# Nanobody substitutions against a Campylobacterales WGR domain-containing protein

The starting design is a 121-residue nanobody set against the strands and loops of a WGR domain-containing protein from Campylobacterales, whose sequence here may be a single domain. All structures and outcomes are model predictions, untested by experiment.

Target: MSLSGITKSWIRQLRKLQHQTRAMKLLLKRTVNSKERYYALELIANLFDEYLVIRTYGSCTNTKPTGVISNTYKTLNTAQEAMEKVLHEKQKRGYMSPNQ

Starting design: QVQLQESGGGVVGPGGSLRLACAFSGRDAIFIDLAWFRQTPGEERDFVAAISKSGDSTSYGDFVEGRFTITRDNAKNTVNLQMNFLKPEDTADYYCAALAIDIGFGASYYWGQGTQVTVSS

Folding the sequences together gives this model.
């Protein structure tokens, strides 16, 4: 157990996330065989100076997602790069933003 | 719906101890990190302690100076803060917080309503 697992800069970032839009949420949709599907991407800081990219996807007609995947990154930049890569890959497969 | 409810606050003399508890619930929620923050009137919330989902990682604000211990019990859906050697400057409202994924709403931080700790000089 460390004396502090959270740096002072992380504490400021956590407070900003609670009161601002540092958490990024993107919602993508596409239609497959007359059924609408969604793919949600979220970026959020955790309490240990790390960043989670959370991917939630499924059918818009279901109450529960088909899957939820989270990946942890040590810096905001690497998390953002990962999120952008996923976004690009999903857009190539026909997912489109409904103007968030 | 994610809900957090604190308990265990009260009035204690300097050097005393208190044990705070927070019950967390959510029918379709995944709780990741749990934390305690505190707030005095007119100030922003200050970080007290955090504990990871597994319990293997903990972190404390510098002012804690080894006096507080955070623990969690995933079977009971609780997080606790053992506070020892309390000082008047520890007087504050203490808030439980959670990073959770609420299916249908995504990931977010959730807060309890607070429990008052008063350390009389």
């Amino acid at each position: 157990m460390s004396l502090s697992g959270i740096t002072k800069s992380w504490i400021r970032q956590l407070r900003k996330l609670q009161h601002q839009t540092r958490a990024m949420k993107l919602l993508l949709k596409r239609t497959v065989n007359s059924k609408e599907r969604y793919y949600a991407l979220e970026l959020i800081a955790n309490l240990f100076d790390e960043y989670l990219v959370i991917r939630t996807y499924g059918s818009c007609t279901n109450t529960k997602p088909t899957g939820v995947i989270s990946n942890t990154y040590k810096t905001l930049n690497t998390a953002q790069e990962a999120m952008e890569k996923v976004l690009h890959e999903k857009q190539k497969r026909g997912y489109m933003s409904p103007n968030q | 719906q994610v809900q957090l409810q604190e308990s265990g606050g009260g009035v204690v003399g300097p050097g005393g101890s208190l044990r705070l508890a927070c019950a967390f619930s959510g029918r379709d929620a995944i709780f990741i990190d749990l934390a305690w923050f505190r707030q005095t009137p007119g100030e922003e919330r200050d970080f007290v302690a955090a504990i990871s989902k597994s319990g293997d990682s903990t972190s404390y604000g510098d002012f804690v100076e080894g006096r507080f211990t955070i623990t969690r019990d995933n079977a009971k859906n609780t997080v606790n803060l053992q506070m020892n050697f309390l000082k008047p400057e520890d007087t504050a409202d203490y808030y439980c917080a959670a990073l959770a994924i609420d299916i249908g709403f995504g990931a977010s931080y959730y807060w309890g309503q607070g429990t008052q700790v008063t350390v009389s000089s």

Numbering is sequential along each chain, not by an antibody scheme. The binder's CDR1 and CDR2 meet target L47 and F48, while CDR3 lies across target I44, I54 and P65. Binder D28 and E44 form salt bridges with target K64 and R15, respectively. Each design is made from and compared with the running best, initially the starting design. Substitutions always refer to the binder.

## 1. S59T and F105L

S59 in CDR2 grazes target F48, and the backbone of F105 in CDR3 hydrogen-bonds to target K25. The pair is predicted to improve binding and is carried forward. T59 packs against target W10 and F48, while L105 only brushes K25. Threonine's extra methyl group may suit the aromatic surface, but the two contributions cannot be separated.

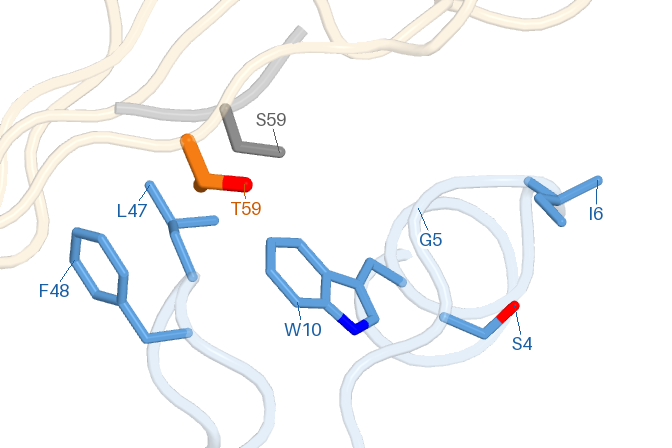
S59T near target W10, L47 and F48, with the old side chain gray, the new one orange and target residues blue. Only one of the repeated predictions is pictured each time, with dashes for its possible hydrogen bonds; the text follows the consensus of the predictions, so the two can differ.

## 2. S57R

S57 in CDR2 rests against target F48. With arginine, the design is predicted to bind more tightly and becomes the running best. R57 keeps that contact and forms a salt bridge with target E50, while binder D62 gains contact with target L3. A long, positive side chain probably helps by reaching the acid beside the ring.

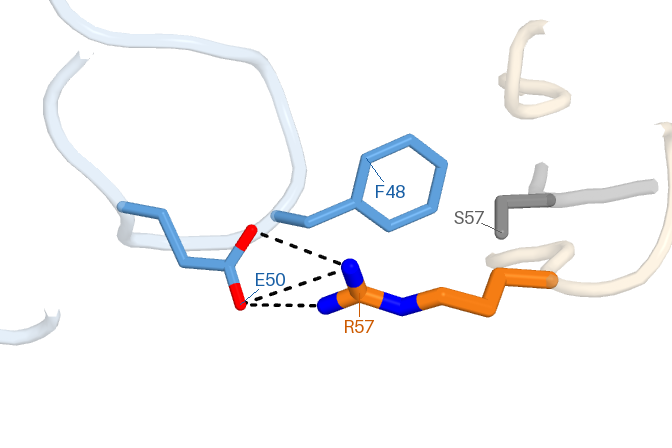
S57R with target F48 and E50.

## 3. I101S

I101 in CDR3 packs against target I54. Serine is predicted to weaken binding greatly and is discarded. S101 hydrogen-bonds to target E42, but the binder shifts, and its L99 leaves target I44. The polar contact apparently cannot replace hydrophobic packing on the strand.

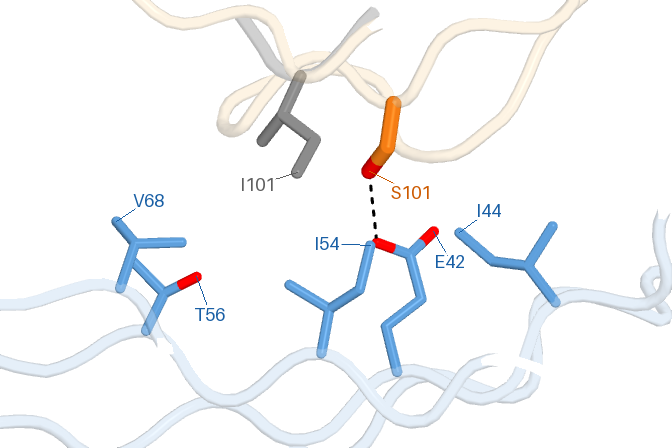
I101S near target E42, I44 and I54.

## 4. Y109W

Y109 in CDR3 contacts target L14, I44 and L47 and hydrogen-bonds to the target A45 backbone. Predicted binding is much worse with tryptophan, so tyrosine stays. W109 retains these interactions and adds target N46, leaving the loss unexplained by the contacts. The larger ring may fit less well.

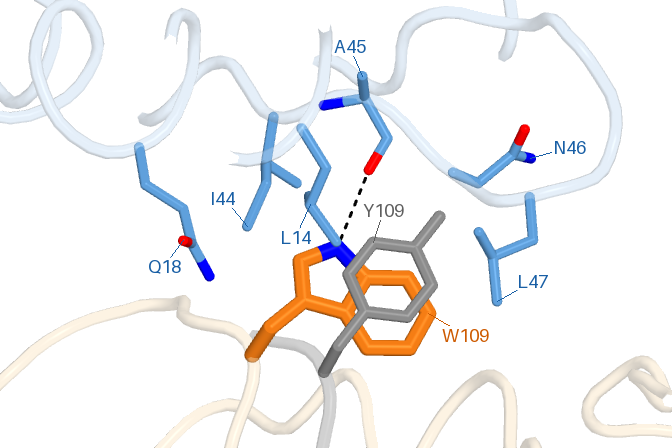
Y109W among target L14, I44, A45, N46 and L47.

## 5. A50R

A50 in CDR2 sits against target L47. This design is predicted to bind far more weakly and is dropped. R50 contacts target F48 instead, and binder T59 loses its hold on that ring. A large, charged residue probably crowds this hydrophobic spot.

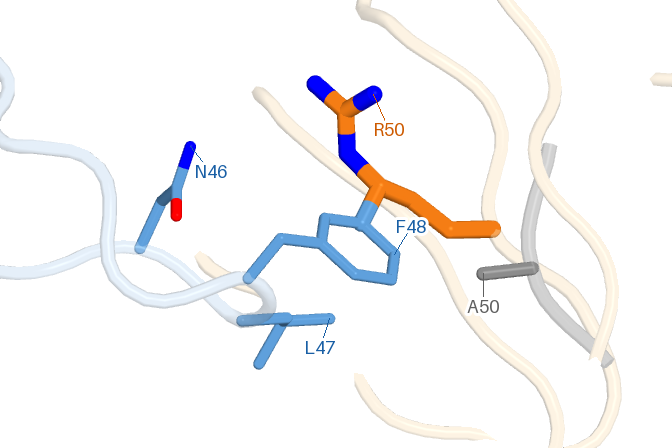
A50R beside target N46, L47 and F48.

## 6. D33H and Y109M

D33 in CDR1 lies against target F48, while Y109 spans target L14, I44 and L47. Together, the substitutions are predicted to impair binding severely, and neither is kept. In a shifted pose, H33 contacts target N46, L47 and F48, but M109 only skims target H19, Q20 and L47. Losing tyrosine's packing and hydrogen bond may contribute.

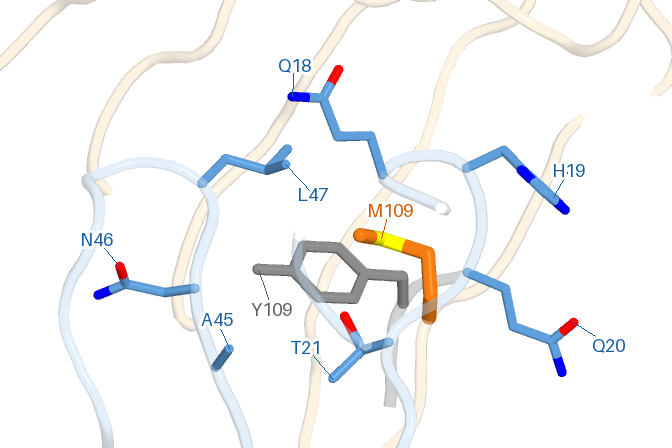
Y109M near target H19, Q20, A45 and L47.

## 7. S52E

S52 in CDR2 contacts target F48. The glutamate design is predicted to bind better and becomes the running best. E52 stays on F48 as the pose shifts, bringing binder F37 and F47 onto target L47 and binder A50 onto F48. With no new salt bridge evident, the gain may come from this reseating.

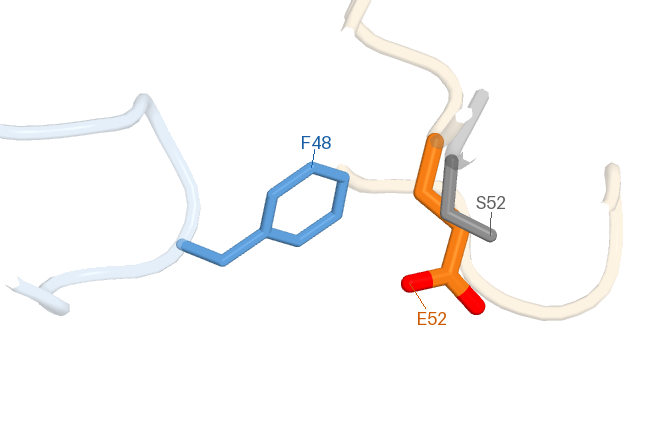
S52E beside target F48.

## 8. G106Y and Y109V

G106 in CDR3 grazes target E42. Y109 now packs on target I44 and L47 and hydrogen-bonds to the backbone at target T21 and A45. The pair is predicted to bind much worse and is set aside. The binder shifts: Y106 gains contacts with target K25, L26, A40 and E42, but V109 merely brushes target L14, and binder I101 leaves target I54. The new contacts seem not to offset those lost.

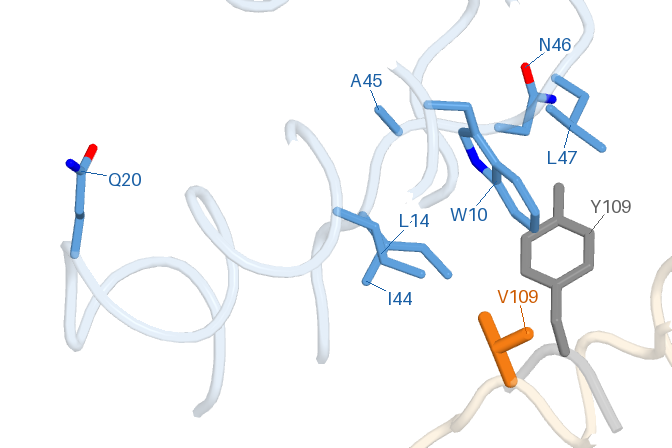
Y109V near target L14, I44, A45 and L47.

## 9. D28Q and E52M

D28 in CDR1 now lightly touches target K64, and E52 rests on target F48. Predicted binding weakens sharply, and both substitutions are discarded. Q28 and M52 pack against those same partners, yet binder A107 and S108 lose hydrogen bonds to the backbone at target A23 and T21. Removing two negative charges may alter how CDR3 sits, though neither change is isolated.

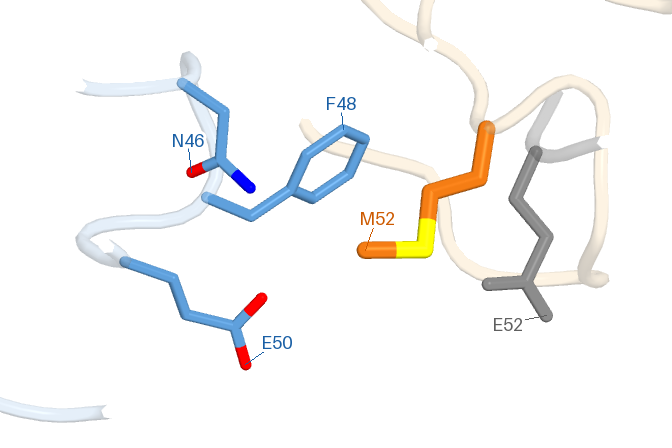
E52M near target N46, F48 and E50.

## 10. I103L

I103 in CDR3 packs against target P65. Leucine leaves predicted binding about the same and is not adopted. L103 preserves the contact, suggesting that either hydrophobic shape can cover the proline.

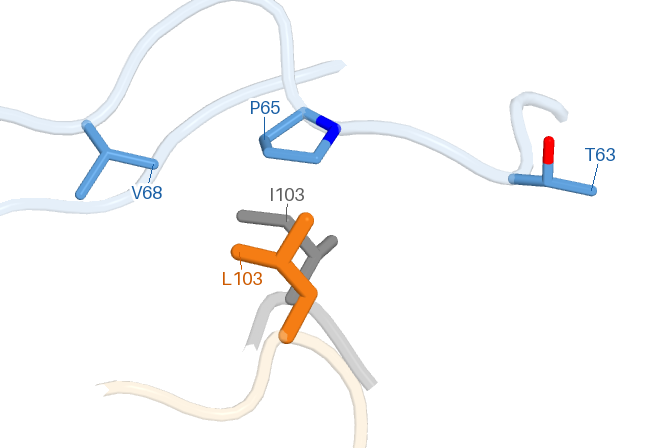
I103L near target T63, P65 and V68.

## 11. T58N

T58 in CDR2 makes only glancing contact with target F48. The design is predicted to bind about as well, and threonine remains. N58 is equally peripheral, which probably accounts for the tolerance.

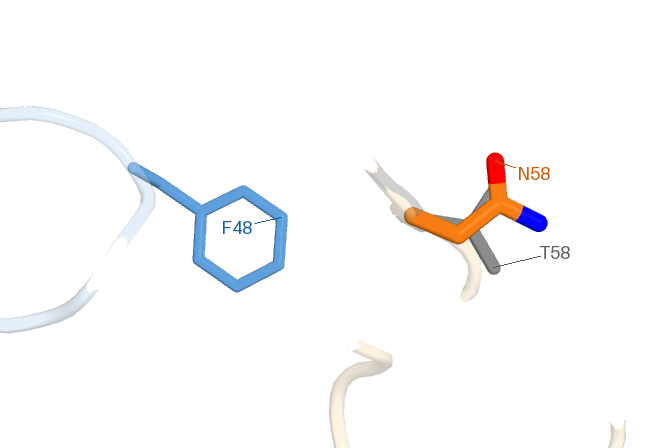
T58N beside target F48.

## 12. I103P and Y109N

I103 covers target P65, and Y109 lies on target I44 and L47. This combination is predicted to bind far more weakly and is dropped. P103 still meets P65, but the pose changes, N109 moves to target L14 and L17, and binder A107 loses its bond to target A23. Asparagine may be too small and polar to replace the ring, while proline may also constrain the loop.

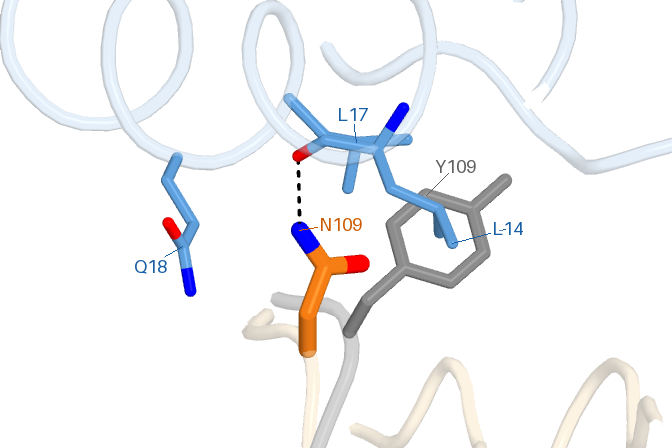
Y109N with target L14, L17 and Q18, the old binder laid onto the new pose.

## 13. D33R and S108D

D33 contacts target F48, while S108 in CDR3 touches target R22 and hydrogen-bonds to the target T21 backbone. The pair is predicted to impair binding greatly and is not kept. The complex cannot be modelled reliably, so any cost of these charge changes cannot be traced to contacts.

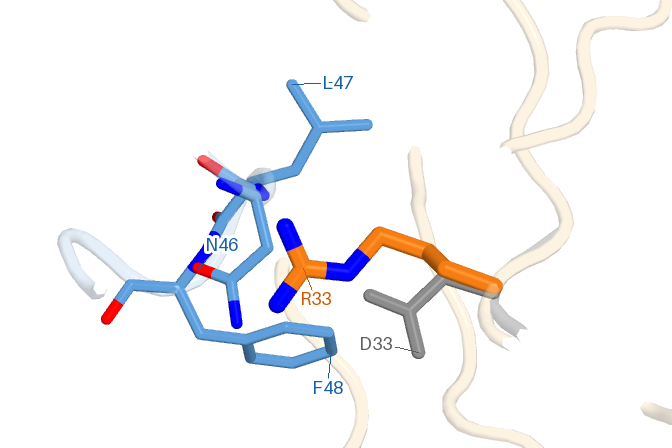
D33R near target N46, L47 and F48, the variant laid onto the earlier design's pose.

## 14. E52S and S108Y

E52 rests on target F48, and S108 lies along target T21 and R22. Much weaker binding is predicted, leaving the running best in place. S52 still meets F48, but the binder shifts, Y108 only grazes target I44, and binder A107 loses its bond to target A23. Undoing the earlier gain at position 52 probably contributes, and tyrosine may be too bulky at 108.

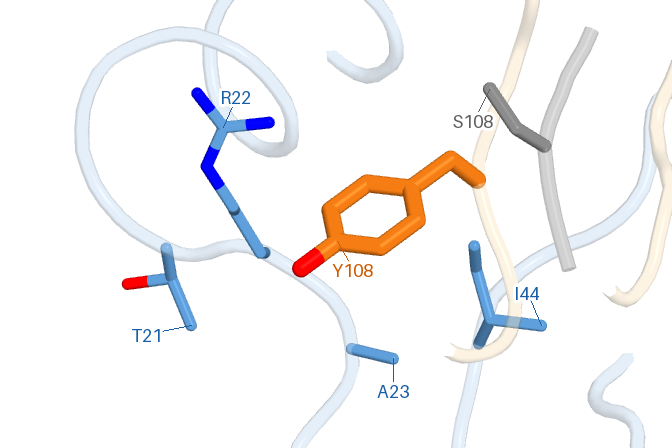
S108Y near target T21, R22, A23 and I44.

## 15. I32R

I32 in CDR1 packs against target L52. Arginine makes little difference to predicted binding and is not adopted. R32 keeps that packing, probably through its aliphatic stem, and hydrogen-bonds to target S70. Binder A107's lost packing on target E42 may offset the new bond.

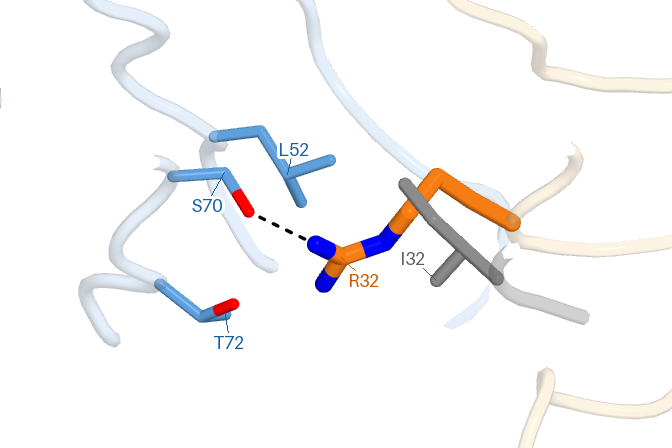
I32R with target L52, S70 and T72.

## 16. S108G

S108 touches target R22 and hydrogen-bonds to the target T21 backbone. Predicted binding is essentially unchanged, and serine is retained. G108 only skims target T21, R22, A23 and I44, so the serine side chain appears dispensable.

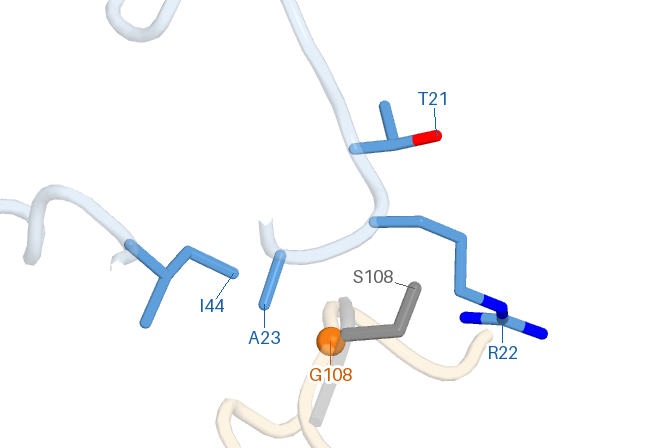
S108G near target T21, R22, A23 and I44.

## 17. L99Y and Y109I

L99 in CDR3 packs against target I44 and N46, and Y109 also covers I44. The design is predicted to bind far worse and is discarded. No dependable pose emerges. Reshaping two residues that share a hydrophobic partner may spoil their fit.

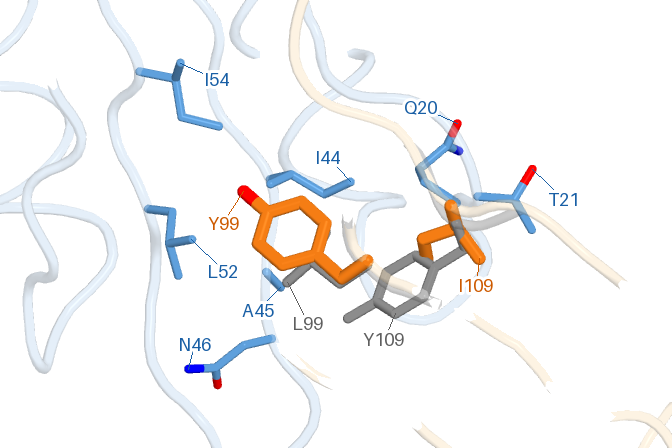
Y109I and L99Y near target I44, A45 and N46, the variant laid onto the earlier design's pose.

## 18. D33L and A50Y

D33 meets target F48, and A50 sits against target L47 and F48. These substitutions are predicted to weaken binding greatly, and neither is retained. The binder's placement is uncertain. Crowding at position 50 would agree with the A50R result, but D33L could also be responsible.

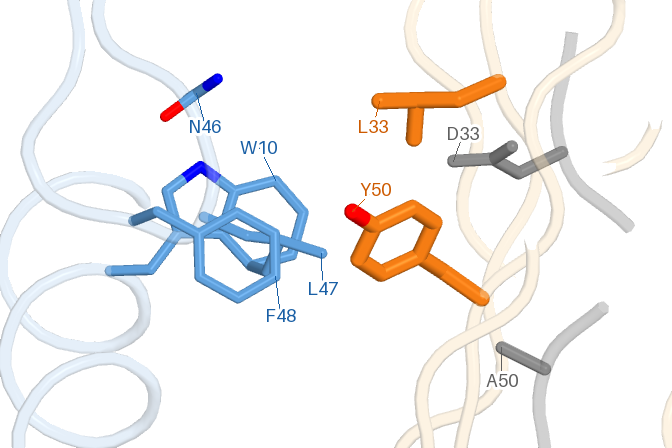
A50Y and D33L near target W10, L47 and F48.

## 19. L105F and G106A

In CDR3, L105 lightly touches target R22, and G106 grazes target E42. The pair is predicted to bind much more weakly and is dropped. In a shifted pose, F105 packs on target L27, Y38, A40 and T56, while A106 brushes target K25 and E42. Binder I103 leaves target P65, and binder A107 loses its bond to target A23. The ring may pull the loop aside, or alanine may restrict its bend.

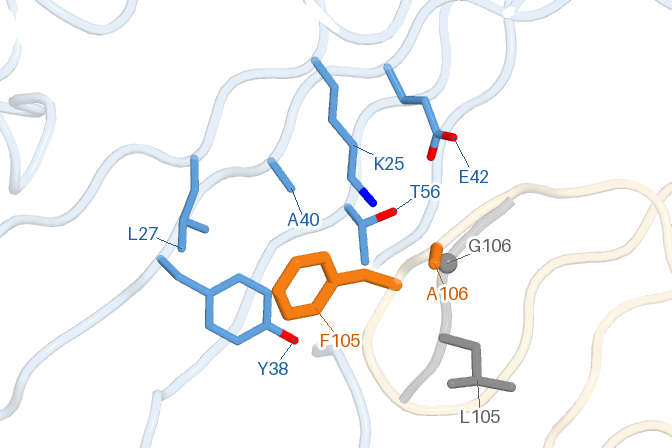
L105F and G106A near target L27, Y38, A40, E42 and T56, the old binder laid onto the new pose.

## The final design

The best overall is design 7, carrying S52E, S57R, S59T and F105L. It is predicted to bind far more tightly than the starting design, with a confidently modelled interface.

Final design: QVQLQESGGGVVGPGGSLRLACAFSGRDAIFIDLAWFRQTPGEERDFVAAIEKSGDRTTYGDFVEGRFTITRDNAKNTVNLQMNFLKPEDTADYYCAALAIDIGLGASYYWGQGTQVTVSS

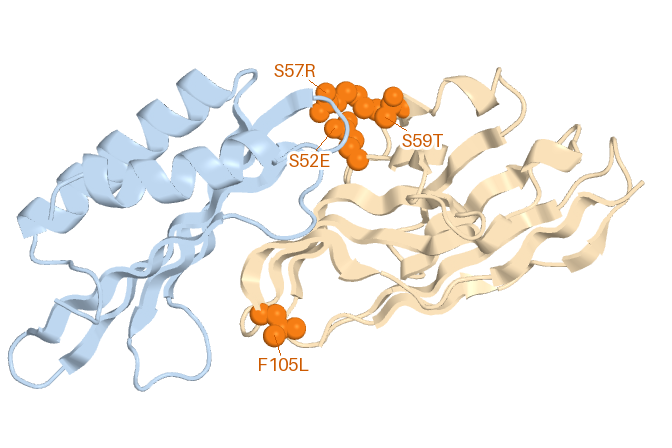
The whole final complex, with the target pale blue, the binder pale orange and side chains that differ from the start as orange spheres.

## What the predictions favor

The predictions favor close packing around target L47 and F48. Binder F37, F47 and a small A50 cover the leucine, while D33, E52, R57 and T59 surround the phenylalanine. Glutamate at 52 and arginine at 57 each help as single substitutions, with the arginine reaching target E50.

In CDR3, they favor hydrophobic L99 and I101 on target I44 and I54, and isoleucine or leucine at 103 on target P65. Tyrosine is preferred at 109, where even tryptophan fares poorly. Binder residues 107–109 hydrogen-bond to the backbone at target T21 and A23, with serine or glycine acceptable at 108. Positions 32 and 58 also tolerate the changes tried.

The predictions argue against bulk at 50, a small polar residue at 101 and replacing Y109. Changes at 33 and 106 warrant caution, although they appear only in pairs. Extra contacts tend not to help when they displace CDR3 from its existing partners.